# Editing a nanobody against a VapC family toxin

The target is a VapC family toxin from a type II toxin-antitoxin system of Actinomycetes. The binder is a 126-residue nanobody, numbered sequentially rather than by an antibody scheme.

Target sequence: MYTTAVTVAEIRYGIARLPDGQRRDSLQQAANEIFAAFPRQVLPFDLAAAGAYADVVAGRDRIGRPIDGFDAQIAAICRTQVAALATRNTKDFADTGIEVVDPWQGTAAEDR

Starting binder: QVQLQESGGGLVMTGGSLRLSCAVSGRTSSLDTMAWFRQAPGKEREFVSGMLLSGGSTYSADSVKDRFTISRDKTKNTVYLQMNSLKPEDTAVYYCAAQGAGGIIPIKRPDFYDYWGQGTQVTVSS

The site on the target includes strand residues Ala83 to Leu85, helix residues Thr7, Cys78 and Gln81, and loop residues Tyr2 to Thr4, Val82, Ala86 and Glu99 to Val101. All structures and binding changes here are computed, not measured in the lab. Each round edits the incumbent, the best binder so far.

## Round 1: Tyr59 to Pro

Tyr59, in CDR2, only grazes target Ala84 and Glu99. With proline in place, predicted binding is about the same as for the incumbent, which stays. Pro59 makes no steady contact, while binder Ser57 gains a backbone hydrogen bond to target Glu99, perhaps offsetting a small loss.

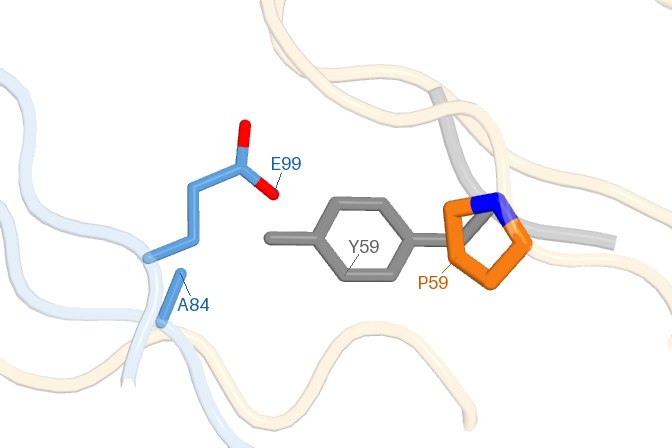
Tyr59 to Pro near Ala84 and Glu99, with the old side chain gray, the new one orange and target residues blue. Dashes in these pictures mark polar contacts in a single prediction; a bond that most other predictions lack is treated as absent in the text.

## Round 2: Asp111 to Val

Asp111, in CDR3, packs against and hydrogen-bonds to target Tyr2. Predicted affinity falls sharply, and the edit is dropped. The variant has no reliable placement on the target. Valine cannot hydrogen-bond through its side chain, which may cost an important anchor.

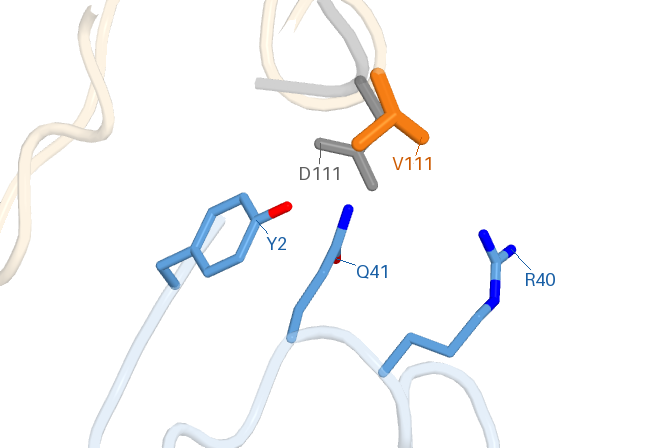
Asp111 to Val, laid onto the earlier design's pose, near target Tyr2, Arg40 and Gln41.

## Round 3: Pro106 to Asn

Pro106, in CDR3, rests against target Tyr2. In the modelled complex, the asparagine variant binds far less favorably than the incumbent and is discarded. No trustworthy pose emerges. Proline probably both stiffens the loop and offers the tyrosine ring a nonpolar surface.

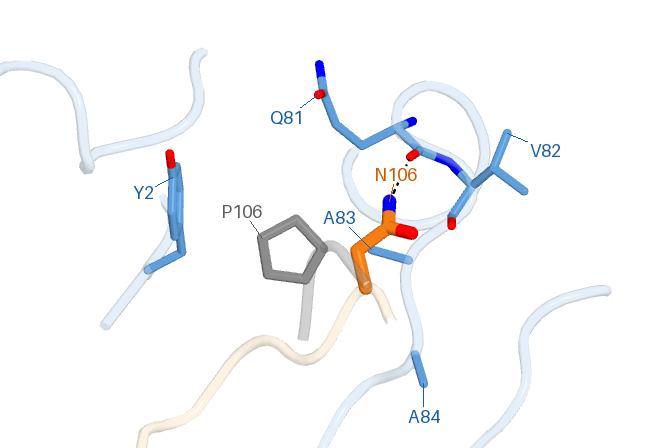
Pro106 to Asn near target Tyr2 and Gln81 to Ala84.

## Round 4: Ser54 to Leu

Ser54, in CDR2, brushes target Val101 and Gly106. If leucine replaces it, binding is expected to stay flat, so the incumbent stands. Leu54 packs against target Val101, but this peripheral contact apparently adds little.

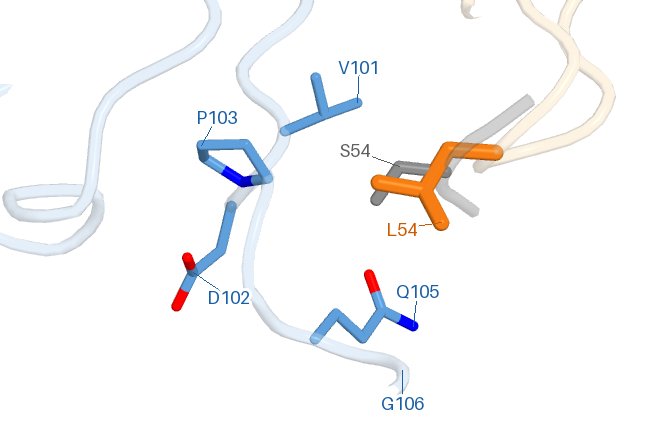
Ser54 to Leu near target Val101, Gln105 and Gly106.

## Round 5: Ser54 to Glu

The same lightly engaged serine now becomes acidic. With glutamate in place, predicted binding matches the incumbent's, and serine stays. Glu54 lies against target Val101 and Gln105 and hydrogen-bonds to the latter. The position seems to tolerate very different chemistries without rewarding either.

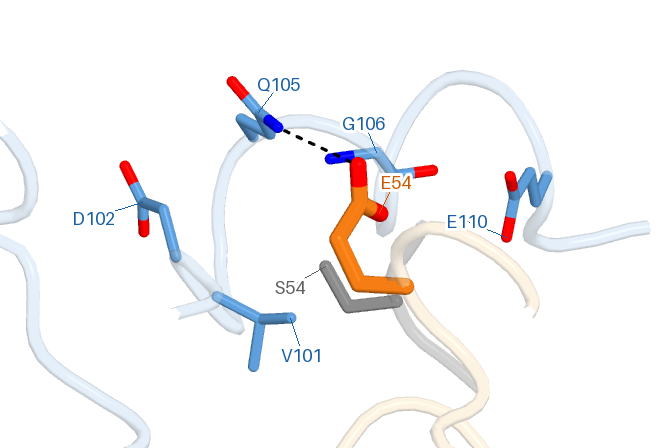
Ser54 to Glu near target Val101, Gln105 and Glu110.

## Round 6: Gly103 to Phe

Gly103, in CDR3, forms a backbone-to-backbone hydrogen bond with target Ala86. Predicted affinity improves, and this variant becomes the incumbent. Phe103 keeps that bond and packs against target Thr3, Thr7 and Leu85, although binder Leu52 loses its packing on target Ala84. The ring likely covers surface that glycine leaves bare.

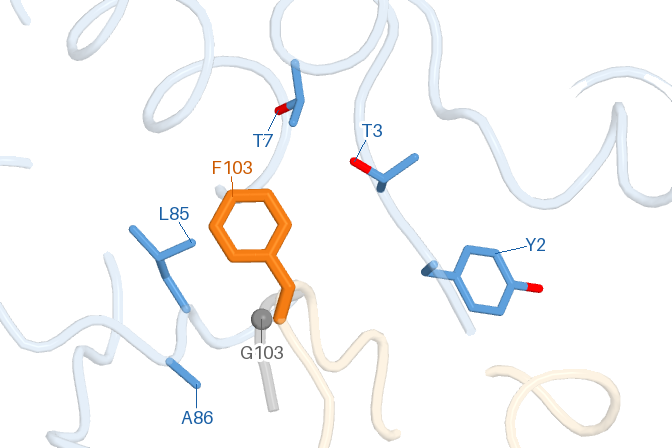
Gly103 to Phe near target Thr3, Thr7, Leu85 and Ala86.

## Round 7: Leu52 to Phe

Leu52, in CDR2, now only skims target Ala84, Glu99 and Val101. The phenylalanine variant is modelled to bind less favorably than the incumbent and is set aside. Phe52 does pack against target Ala84 and Glu99, so the contacts do not explain the decline.

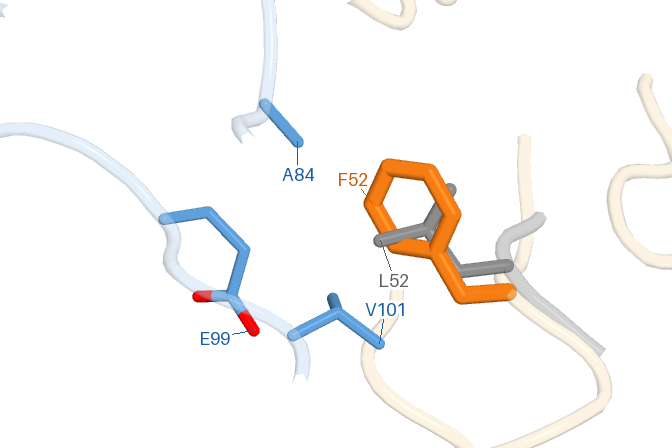
Leu52 to Phe near target Ala84, Glu99 and Val101.

## Round 8: Ile105 to Lys

Ile105, in CDR3, packs against target Ala84, and their backbones share a hydrogen bond. If lysine is substituted, binding is expected to drop steeply, so isoleucine stays. The variant yields no dependable pose. A charge is probably costly against this nonpolar stretch of strand.

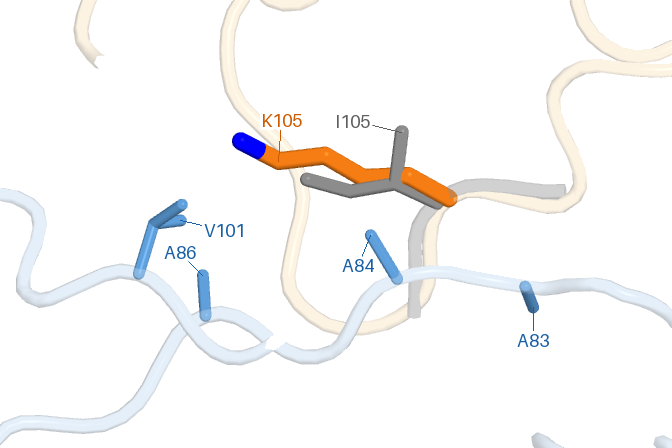
Ile105 to Lys near target Ala83, Ala84, Ala86 and Val101.

## Round 9: Gly55 to Ile

Gly55, in CDR2, has no lasting contact with the target. With isoleucine in place, predicted binding is stronger, and the edit joins Phe103 in the incumbent. Ile55 packs against target Val101, and binder Leu52 regains target Ala84. The benefit plausibly comes from a more continuous hydrophobic patch.

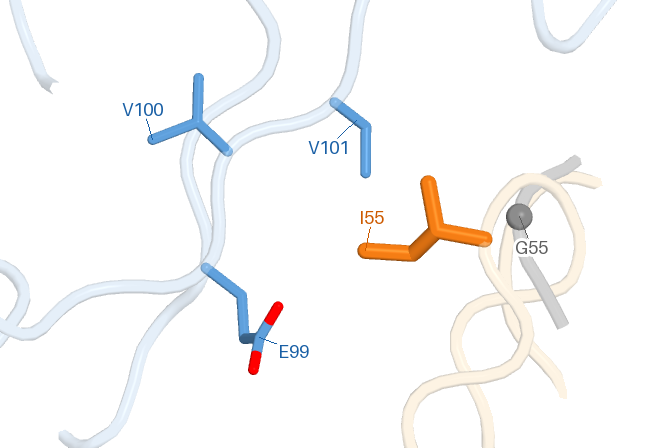
Gly55 to Ile near target Glu99, Val100 and Val101.

## Round 10: Tyr59 to Ala

In this incumbent, Tyr59 packs against target Val82. Predicted affinity diminishes with alanine, and tyrosine is kept. Ala59 makes no stable contact, probably being too short. The neutral result with proline came in an earlier design, where the tyrosine had less contact to lose.

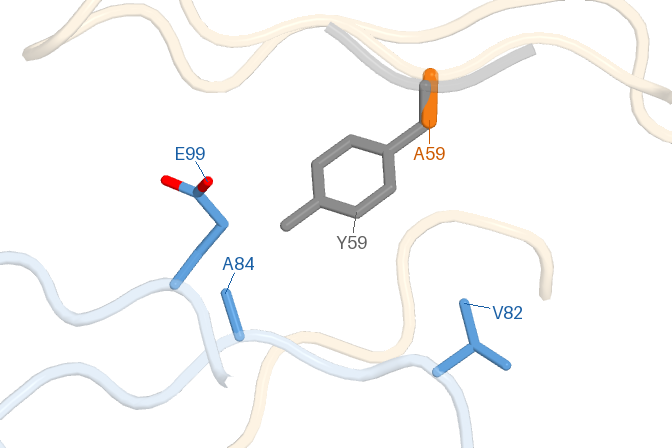
Tyr59 to Ala near target Val82, Ala84 and Glu99.

## Round 11: Phe103 to Leu

Phe103 contacts target Thr3, Thr7 and Leu85 and bonds to the Ala86 backbone. In the modelled complex, the leucine variant binds less favorably and is not adopted. The backbone bond survives but the packing disappears, suggesting that this spot needs a ring's reach and breadth as well as hydrophobicity.

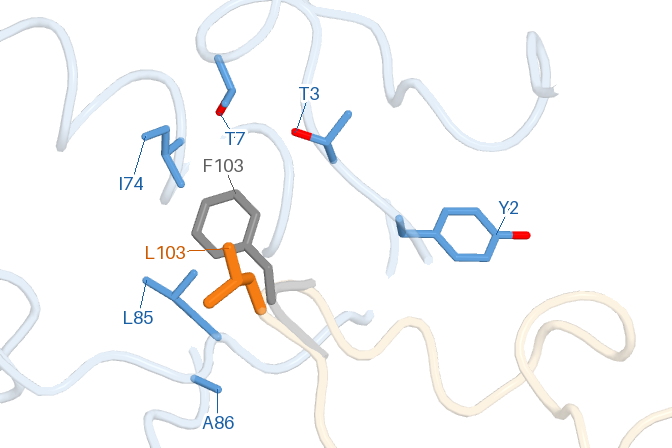
Phe103 to Leu near target Thr3, Thr7, Leu85 and Ala86.

## Round 12: Asp111 to Glu

Asp111 still packs against and hydrogen-bonds to target Tyr2. If it is lengthened to glutamate, binding is expected to fall sharply, so the incumbent stands.

Glu111 has only a backbone hydrogen bond to target Tyr2, and binder Arg109 stops packing on that tyrosine. Other contacts appear without compensating: binder Ile104 with target Leu43, binder Pro106 with target Ala83, and a backbone bond between binder Ile107 and target Val82. Since valine also fares badly, aspartate's short length and polar tip both seem to matter.

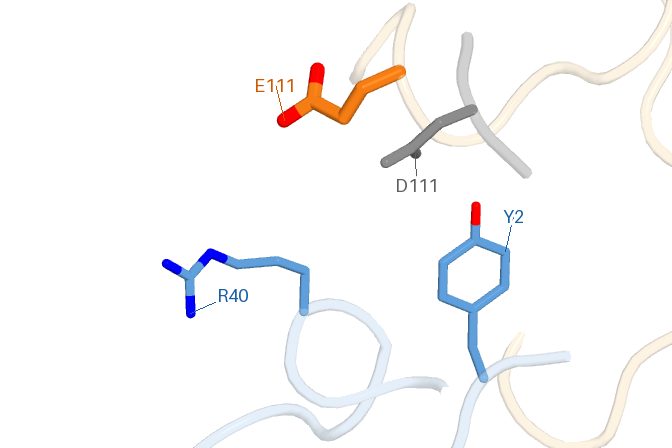
Asp111 to Glu near target Tyr2 and Arg40.

## Round 13: Phe103 to Tyr

This edit adds a hydroxyl to the ring lying against target Thr3, Thr7 and Leu85. With tyrosine in place, predicted binding is stronger, and the variant becomes the incumbent. Tyr103 preserves the packing and the backbone bond to target Ala86, and adds a hydrogen bond to target Thr7, the likely source of the gain.

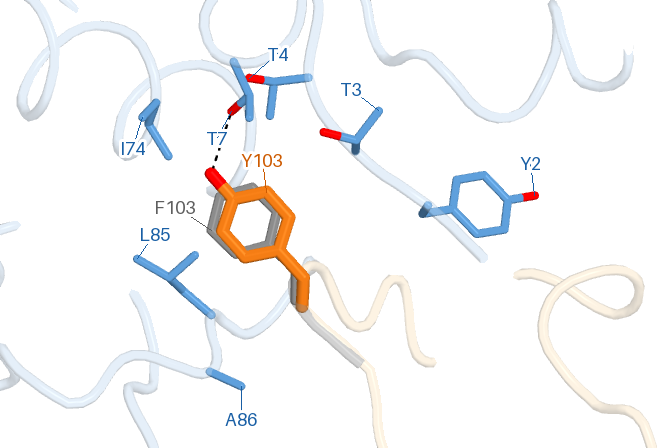
Phe103 to Tyr near target Thr3, Thr7, Leu85 and Ala86.

## Round 14: Arg109 to Ser

Arg109, in CDR3, packs against target Tyr2 and hydrogen-bonds to target Gln81. Predicted affinity declines, and arginine stays. Ser109 scarcely reaches the tyrosine. Binder Asp111 also loses its hydrogen bond to target Tyr2, while binder Ser57 and Tyr59 stop packing on target Glu99 and Val82, respectively. The long side chain may help seat the whole interface.

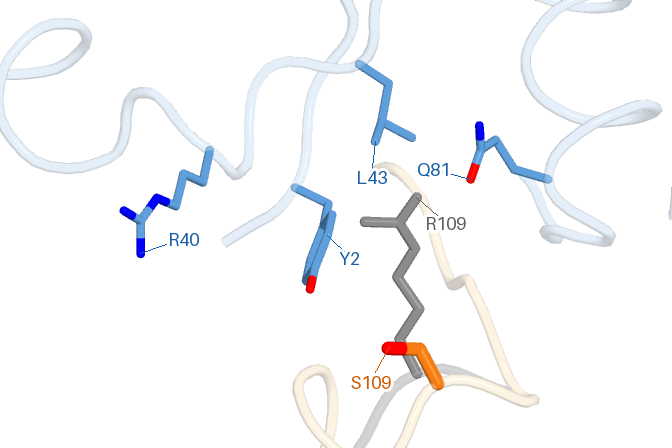
Arg109 to Ser near target Tyr2, Arg40 and Gln81.

## Round 15: Tyr59 to Asn

Tyr59 now lies against target Val82 and Glu99. The asparagine variant is modelled to bind less favorably and is discarded. Asn59 only grazes target Val82, and binder Ser57 stops packing on target Glu99, though binder Arg109 gains a hydrogen bond to target Tyr2. As with alanine, losing the ring's packing probably accounts for the decline.

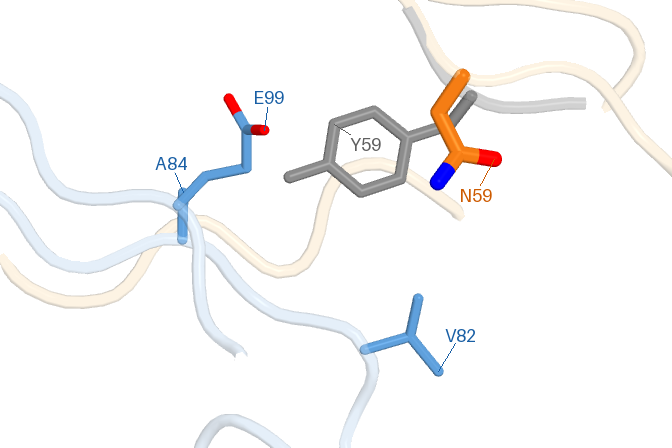
Tyr59 to Asn near target Val82, Ala84 and Glu99.

## Round 16: Ser29 to Lys

Ser29, in CDR1, has no persistent target contact. If lysine is introduced, binding is expected to hold level, leaving the incumbent unchanged. Lys29 just brushes target Glu110, apparently too loosely for the opposite charges to help.

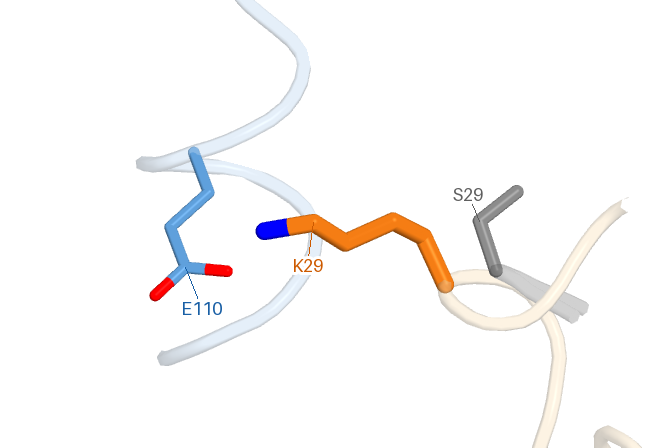
Ser29 to Lys near target Glu110.

## Round 17: Ile104 to Val

Ile104, in CDR3, packs against target Tyr2, Thr3, Thr4 and Cys78. With valine in place, predicted binding is about the same, and isoleucine is retained. Val104 loses target Thr4 but keeps the other packing and adds a backbone-to-backbone hydrogen bond with target Tyr2, possibly an even trade.

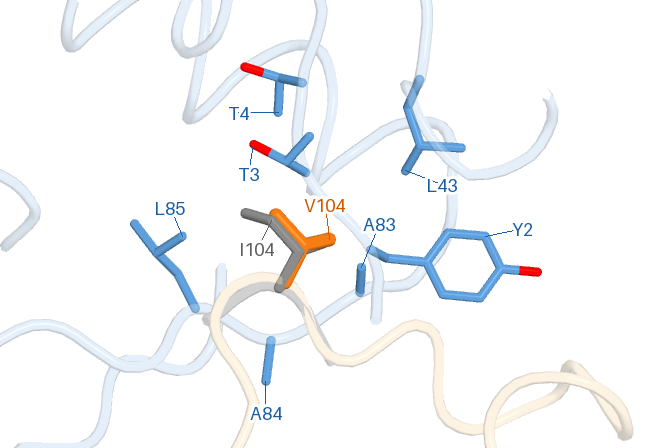
Ile104 to Val near target Tyr2, Thr3 and Thr4.

## The final design

The best design is the incumbent from round 13, carrying Gly55 to Ile and Gly103 to Tyr. It is predicted to bind far better than the starting nanobody, with a confidently modelled interface.

Final binder: QVQLQESGGGLVMTGGSLRLSCAVSGRTSSLDTMAWFRQAPGKEREFVSGMLLSIGSTYSADSVKDRFTISRDKTKNTVYLQMNSLKPEDTAVYYCAAQGAGYIIPIKRPDFYDYWGQGTQVTVSS

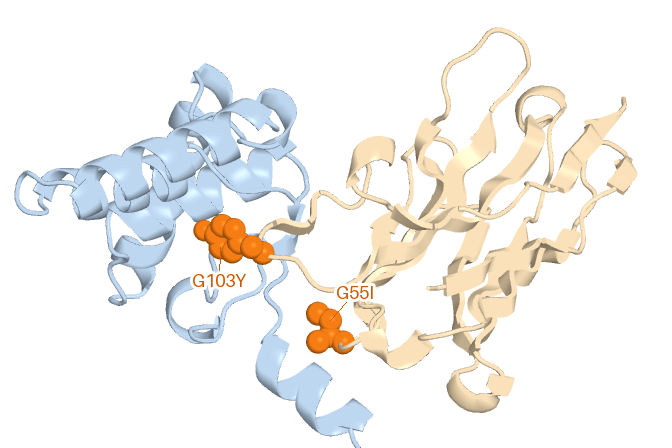
The whole final complex, with the target pale blue, the binder pale orange and the side chains that differ from the start as orange spheres.

## What this target wants from a binder

The predictions favor a CDR3 that surrounds target Tyr2 with binder Ile104, Pro106, Arg109, Asp111 and Phe112, and forms backbone hydrogen bonds to target Ala84 and Ala86. Binder position 103 does best with an aromatic ring, especially tyrosine, whose hydroxyl can reach target Thr7. Position 104 accepts isoleucine or valine. The preferred residues nearby are nonpolar isoleucine at 105, rigid proline at 106, long arginine at 109 and short aspartate at 111.

In CDR2, the predictions favor Ile55 against target Val101, Leu52 against target Ala84, and Tyr59 against target Val82 and Glu99, with Ser57 hydrogen-bonding to that glutamate. Binder positions 29 and 54 are indifferent to the edits tried.

The largest predicted losses come from lysine at binder position 105, asparagine at 106, and valine or glutamate at 111. Phenylalanine at 52, alanine or asparagine at 59, leucine at 103 and serine at 109 are also best avoided. An added contact does not by itself ensure stronger predicted binding.